The target is the bacterial small ribosomal subunit protein bS16.

Target sequence: MLKIRLSRAGKKNMPFFRVVLTEHTAAAKHGYKEVLGFYNPLTKEFKIKDVEKVKEYLSKGVQFSPRVEKLVKINNISL

Starting nanobody, numbered sequentially along the chain: QVQLQESGGGLVQPGGSLRLSCAASGTSSLDYGAGWYRQAPGKERELVASIFDDDFIFYAESVEGRFTISRDNVKNTLYLQMNSLKPEDTAMYYCRDYRSDSWGQGTQVTVSS

The predicted pose of the binder on its target:
């Protein structure tokens, strides 16, 4: 089962996050299938590269992690 | 304390190219992360491209394949190579340093036949 979640990147104490499509059970593994965007906590920017592609994934039953769902709501992204 | 200065803008015909530069001085460190933004008349400022500390790069869909962000950590300078320019790329272009959350004053790019 696939889901859309944050993948931590950057340096210690200066993180940023990739928004990724990944396997639901890949908690201990850093593998992901596709990078869909980013979240930069320093600037508070949350960007999705291709909103239509994300809509298609959602229609196929892909779910957001709770952290991504919150960011989508905060940033008023129309999905 | 942080100073960012953009340059390289100008008037260019459709299909042309420009290279923007953003020189950072003071305590600014573009190596944490930096980005190029643009604001066209009557529109909100939008992200064009970002580069982060591990060289992760993000491009807006409208510019991907045409624009290339890069940086030179020796010169402490951020670049944006803009190829295949279109009239809709006309805007004031700004650089932003993510560590300090500082902006430059902008450089105008005008693409007109």
């Amino acid at each position: 089962m696939l889901k859309i979640r944050l993948s931590r990147a950057g340096k210690k104490n200066m993180p940023f996050f990739r928004v990724v499509l990944t396997e639901h059970t890949a908690a201990a593994k850093h593998g992901y299938k596709e990078v869909l965007g980013f979240y930069n906590p320093l600037t508070k920017e949350f960007k999705i590269k291709d909103v239509e592609k994300v809509k298609e994934y959602l229609s196929k039953g892909v779910q957001f992690s709770p952290r991504v769902e919150k960011l989508v709501k905060i940033n008023n992204i129309s999905l | 304390q942080v100073q960012l200065q953009e340059s390289g803008g100008g008037l260019v015909q459709p299909g042309g190219s420009l290279r923007l530069s953003c020189a950072a001085s003071g305590t600014s460190s573009l190596d944490y992360g930096a980005g190029w933004y643009r604001q066209a008349p009557g529109k909100e400022r939008e992200l064009v491209a970002s580069i982060f500390d591990d060289d992760f790069i993000f491009y807006a869909e409208s510019v991907e394949g045409r624009f290339t962000i890069s940086r030179d950590n020796v010169k402490n300078t951020l670049y944006l190579q803009m190829n295949s320019l279109k009239p809709e790329d006309t805007a004031m272009y700004y650089c932003r340093d993510y560590r300090s959350d500082s902006w430059g004053q902008g450089t105008q790019v005008t693409v007109s036949s």

Every structure and effect described here is computational, so each verdict comes from a prediction of the interface and none from an experiment.

## Position 53: aspartate to serine

The first variant carries D53S in the nanobody's CDR2, and it ranks better than the starting design. D53 lies against G10 and K11 in a target loop and forms a hydrogen bond with the backbone of K11. The smaller, uncharged serine loses that bond and only grazes the target's G10 and F16.

Fewer contacts do not explain a better result. One possibility is that an aspartate held so close to the loop pays more for shedding its water than it recovers in interactions. D53S is carried forward, and this variant becomes the best design so far.

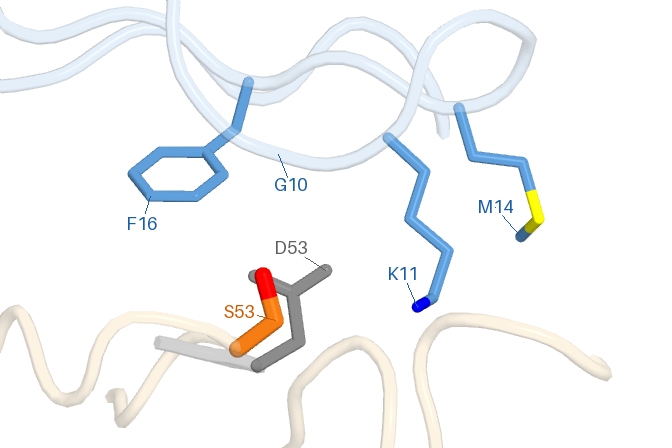
D53S beside the target's G10, K11, M14 and F16, with the old side chain in gray, the new one in orange and target residues in blue. Throughout, dashed lines are the polar contacts of just the one model drawn; the text goes by what most predictions agree on, which may be fewer bonds.

## Position 52: phenylalanine to serine

One residue earlier in CDR2, F52S is computed to be unfavorable relative to the best design so far. The phenylalanine ring reaches three residues on the target's strands: F16, F38 and N40. Serine keeps only F16, and the nearby binder residue D54 loses its own contact with F16 as well.

A small polar side chain probably leaves uncovered an aromatic patch that the ring fills well. F52 stays.

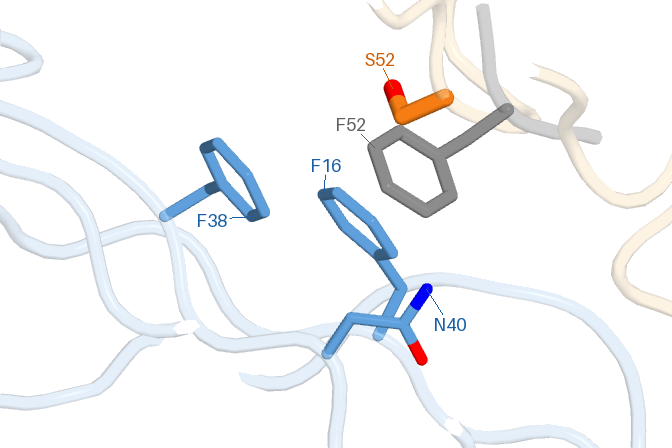
F52S with the target's F16, F38 and N40.

## Position 52: phenylalanine to leucine

F52L also ranks worse than the best design so far. Leucine is hydrophobic and much larger than serine, yet it ends up in the same situation, touching the target's F16 while missing F38 and N40.

Together, the two substitutions suggest that hydrophobicity alone is not enough here. The length and flat face of phenylalanine seem to be what lets one side chain span all three target residues, and it is kept.

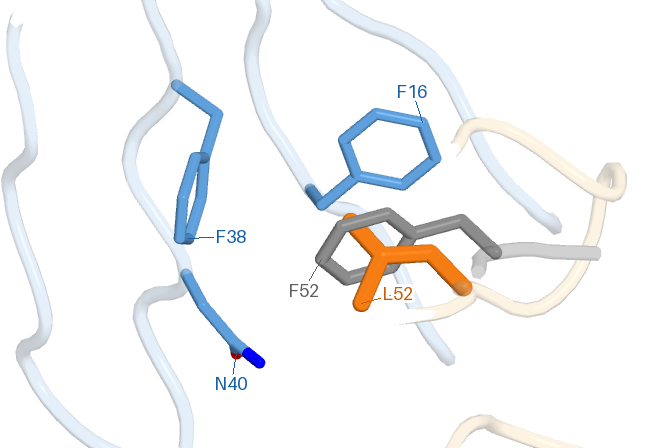
F52L shown against F16, F38 and N40 of the target.

## Position 54: aspartate to tyrosine

Still in CDR2, the substitution D54Y is computed to be unfavorable. D54 does two jobs in the best design so far, resting against the target's F16 and forming a salt bridge with R18. Tyrosine makes no lasting contact with the target at all.

An aromatic ring can in principle stack against either phenylalanine or arginine, but this one does neither. The likely cost is the loss of a charge pair with nothing to replace it, and the design retains D54.

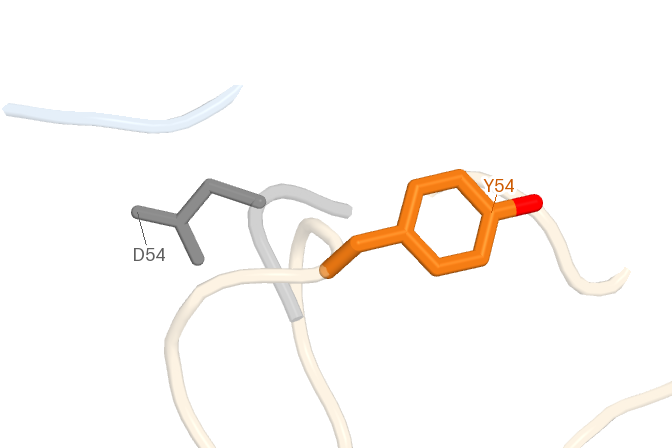
D54Y, with the old binder laid onto the new pose and no target residue close enough to be drawn.

## Position 32: tyrosine to arginine

Moving to CDR1, the variant with Y32R ranks worse. In the best design so far, the binder's Y32 sits against the target's M14 and L42 and forms a hydrogen bond to the backbone of P15. Arginine merely brushes K11 and M14. The damage extends further, as the binder's F56 loses contact with the target's R18, and the salt bridge from binder E64 to target K49 disappears.

A positive charge placed near K11 may be repelled, unsettling the fit elsewhere. The substitution is dropped.

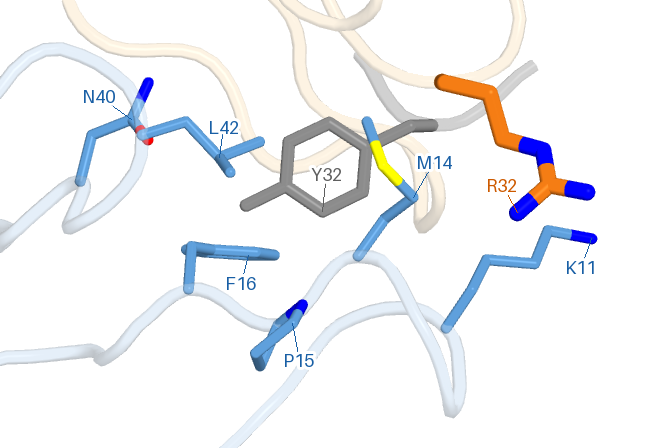
Y32R among the target's K11, M14, P15, F16, N40 and L42.

## Position 54: aspartate to lysine

Reversing a CDR2 charge with D54K gives a variant that ranks worse than the best design so far. Like tyrosine before it, lysine finds no stable partner on the target, so both the R18 salt bridge and the F16 contact go. The binder's F56 also comes away from the target's V35.

Lysine would be expected to repel R18, but the neutral tyrosine was unfavorable too. The simplest reading of both is that this position benefits from an acid paired with the arginine. D54 remains.

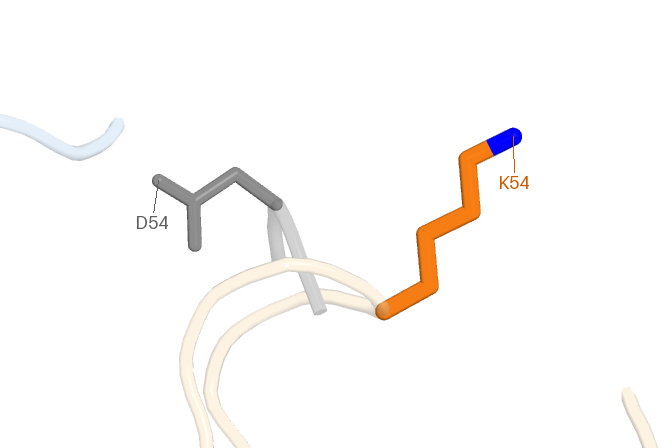
D54K, with the old binder overlaid on the new pose and no target residue near enough to show.

## Position 56: phenylalanine to alanine

F56A, another CDR2 substitution, is computed to be unfavorable. F56 covers a broad patch of the target's strands made up of F16, R18, V35 and F38. Alanine's methyl group reaches only F16. The binder's S53 picks up a hydrogen bond to the backbone of the target's K11, but that evidently does not make up the difference.

The patch is largely nonpolar, and covering it is probably an important part of the predicted binding. Alanine is not carried forward.

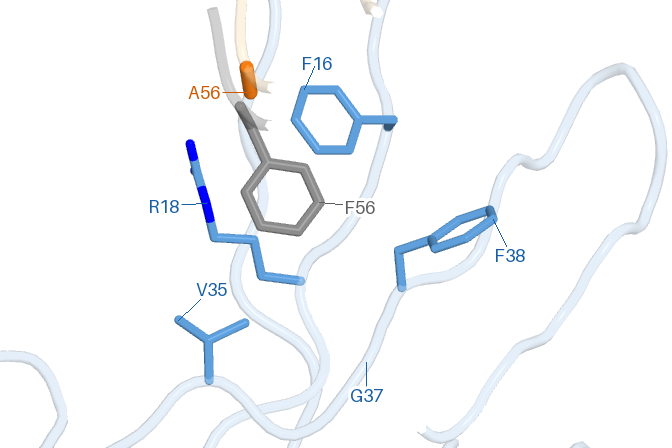
F56A over the target's F16, R18, V35, G37 and F38.

## Position 56: phenylalanine to arginine

With F56R, the variant ranks far worse. The prediction no longer settles on a reliable arrangement of the two proteins, so there are no new contacts to compare with the old ones.

Chemistry offers a plausible reason. The substitution takes a ring away from the target's F16, V35 and F38 and brings a positive charge to a site that already holds R18. The best design so far is unchanged.

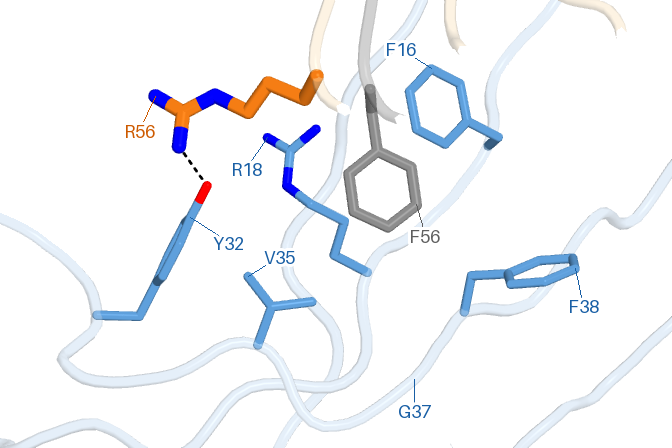
F56R with target residues F16, R18, V35, G37, F38 and the target's own Y32.

## Position 56: phenylalanine to tyrosine

The F56Y variant ranks about level with the best design so far. Tyrosine meets the same four target residues as phenylalanine: F16, R18, V35 and F38. Its hydroxyl adds no hydrogen bond to the target.

This suggests that the ring does the work and that the site has room for a polar group at its tip. With nothing gained, the design keeps F56.

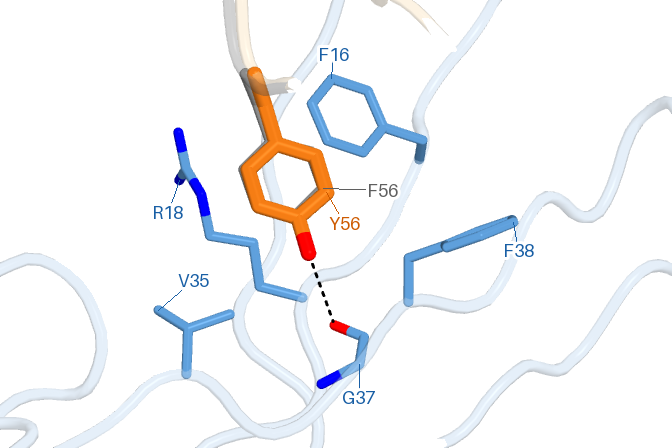
F56Y alongside F16, R18, V35, G37 and F38 of the target.

## Position 56: phenylalanine to valine

F56V is computed to be strongly unfavorable. Valine touches only the target's R18, giving up F16, V35 and F38. As at position 52, an aliphatic side chain does not stand in for an aromatic one, presumably because it cannot cover the same area.

Size cannot be the whole story, since the even smaller alanine does less harm. Valine's branch close to the backbone may fit awkwardly, but the contacts do not settle this. The variant is set aside.

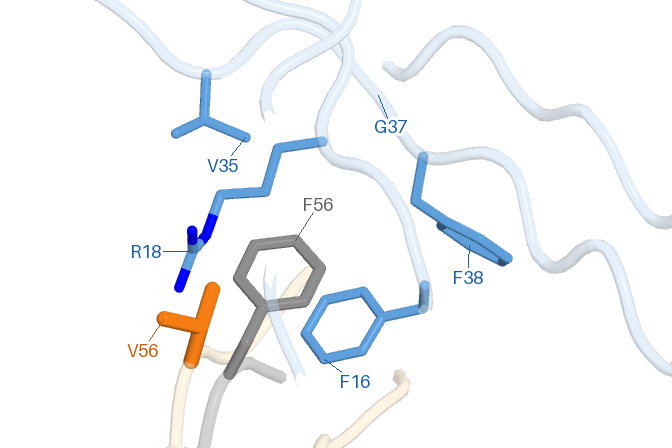
F56V facing the target's F16, R18, V35, G37 and F38.

## Position 100: serine to threonine

In CDR3, S100T leaves the ranking essentially unchanged. Neither serine nor threonine holds a persistent contact with the target, so the extra methyl group has no obvious way to help or hurt. Being in a CDR does not guarantee that a residue is part of the interface. S100 is retained.

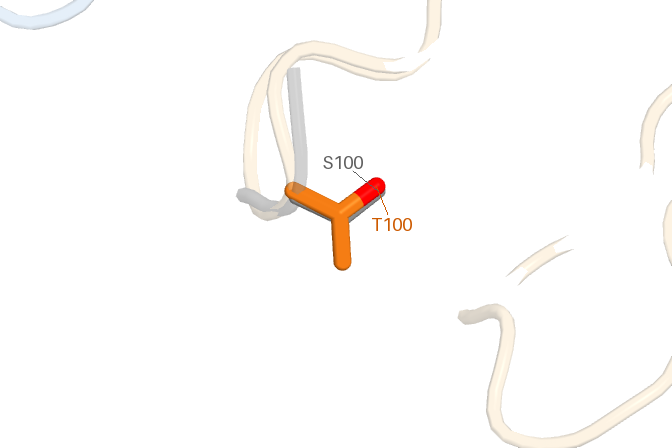
S100T, with no target residue close enough to be drawn.

## Position 32: tyrosine to phenylalanine

Back in CDR1, Y32F is computed to be roughly neutral. Phenylalanine preserves the ring's contacts with the target's M14 and L42, but without a hydroxyl it loses the hydrogen bond to the backbone of P15. Meanwhile the neighboring binder residue D31 gains a salt bridge with the target's K11.

Either the hydrogen bond is worth little or the new charge pair offsets its loss, and this variant cannot tell us which. Tyrosine stays in place.

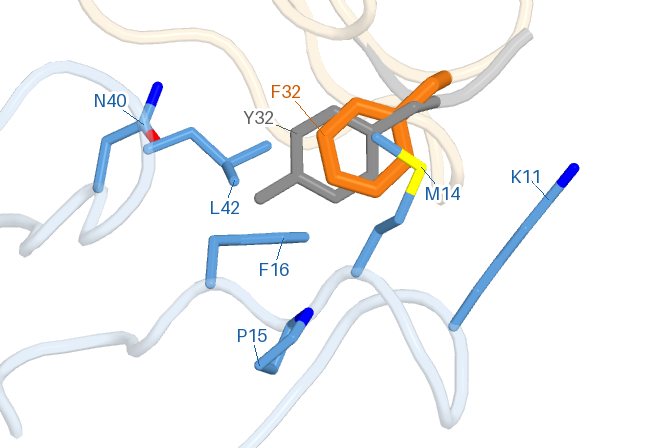
Y32F near the target's K11, M14, P15, F16, N40 and L42.

## Position 32: tyrosine to aspartate

Y32D, a much bigger change in chemistry, ranks about the same as the best design so far. Aspartate gives up the target's L42 and the hydrogen bond to P15, but it still touches M14 and forms a salt bridge with K11.

Position 32 therefore seems to have two workable options: a ring against M14 and L42, or an acid paired with K11. Arginine offers neither, which fits its worse ranking. Since the exchange brings no improvement, the binder keeps Y32.

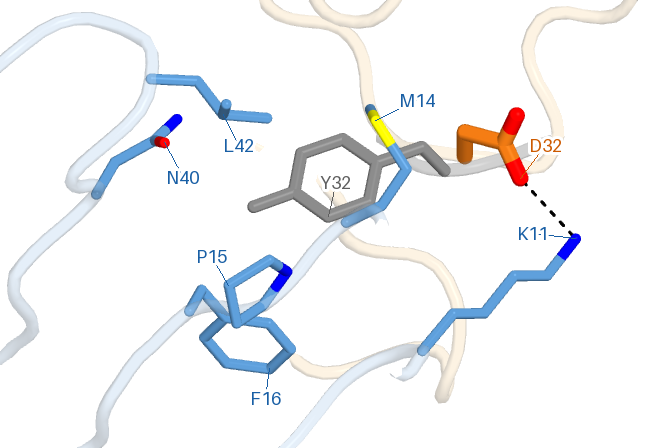
Y32D with K11, M14, P15, F16, N40 and L42 of the target.

## Position 56: phenylalanine to tryptophan

The substitution F56W in CDR2 is computed to be favorable. Tryptophan contacts the same target residues as phenylalanine, F16, R18, V35 and F38, but offers them a larger ring system. Nearby, the binder's S53 now nestles against the target's M14 and forms hydrogen bonds to the backbones of both K11 and M14. The binder's R99, in CDR3, loses its contact with M14.

The gain may come from fuller coverage of the patch, from a better seating of CDR2 against the target loop, or from both. Across this position, only the aromatic side chains keep all four contacts, and the largest ranks highest. F56W joins D53S in the best design so far.

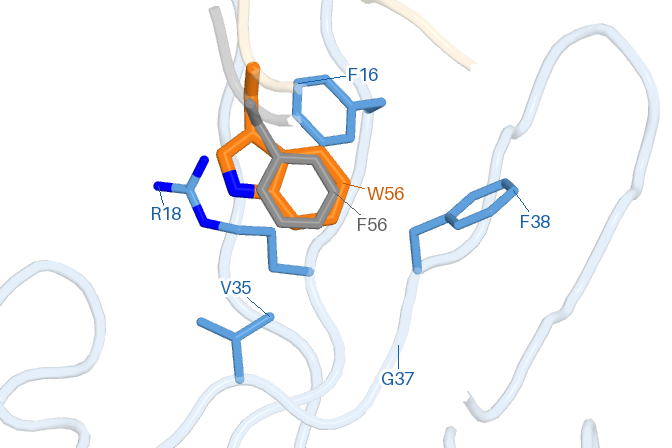
F56W against the target's F16, R18, V35, G37 and F38.

## Position 31: aspartate to glutamate

Lengthening an acidic CDR1 side chain with D31E yields a variant that ranks better. D31 only skims the target's M14, whereas glutamate makes firm contact with it. Next door, the binder's Y32 loses both its contact with the target's P15 and its hydrogen bond to that backbone.

The charge is unchanged and no new salt bridge appears, so the benefit probably comes from the extra methylene group bringing the side chain within reach of the methionine. The result also supports the idea that the P15 bond is dispensable. D31E is carried forward.

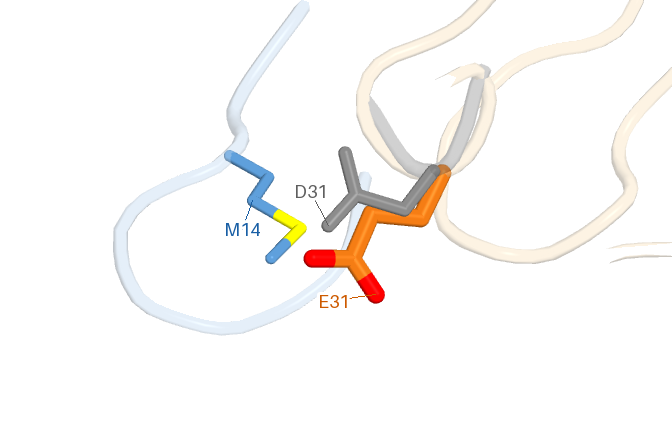
D31E next to the target's M14.

## Position 58: phenylalanine to tyrosine

F58Y, in CDR2, ranks worse than the best design so far. Both rings lie against the target's F38, K47 and K49. The other change is that the binder's E61 is no longer close to the like-charged D50 of the target, which should help if anything.

The contacts therefore do not explain the outcome. The hydroxyl may be crowded or poorly solvated here, although the same addition is harmless at position 56. F58 is kept.

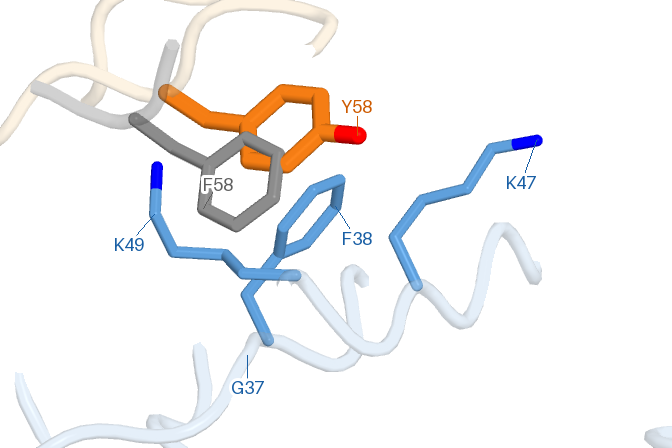
F58Y with the target's G37, F38, K47 and K49.

## What bS16 wants from a binder

The best design overall combines D31E, D53S and F56W. It ranks far better than the starting nanobody, and its interface is predicted with confidence.

Final sequence: QVQLQESGGGLVQPGGSLRLSCAASGTSSLEYGAGWYRQAPGKERELVASIFSDDWIFYAESVEGRFTISRDNVKNTLYLQMNSLKPEDTAMYYCRDYRSDSWGQGTQVTVSS

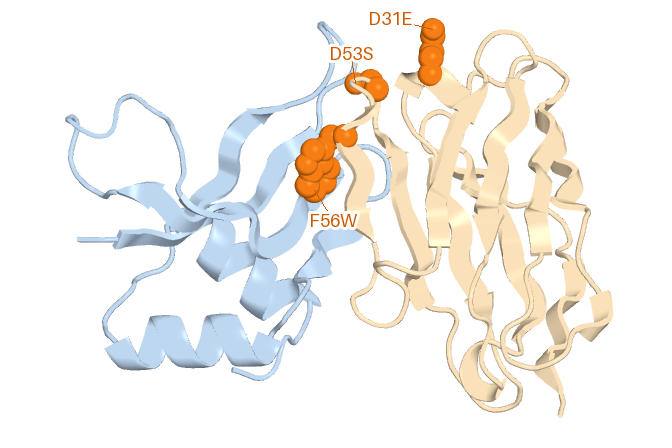
The whole final complex, with the target in pale blue, the binder in pale orange and the side chains that differ from the start as orange spheres.

Above all, the predictions favor aromatic side chains in CDR2 over the target's strands. The binder's F52 spans the target's F16, F38 and N40, W56 covers F16, R18, V35 and F38, and F58 lies against F38, K47 and K49. Tryptophan ranks best at 56, while phenylalanine outranks the alternatives tried at 52 and 58.

Around these rings, the predictions favor aspartate at binder position 54 to pair with the target's R18, a small serine at 53 that can bond to the loop backbone at K11 and M14, and glutamate at 31 to reach M14. Position 32 accepts either an aromatic ring or aspartate. The modelled interface also includes binder Y37 and R96 engaging the target's E45, L47 against F38 and K47, Y59 and E64 meeting K49, and Y98 against L42 and T43, though no variant tests these positions.

The predictions disfavor small or aliphatic replacements for the rings at 52 and 56, a tyrosine at 58, and loss of the acid at 54. They also argue against positive charge at 32, 54 and 56, where the binder faces the target's own K11 and R18.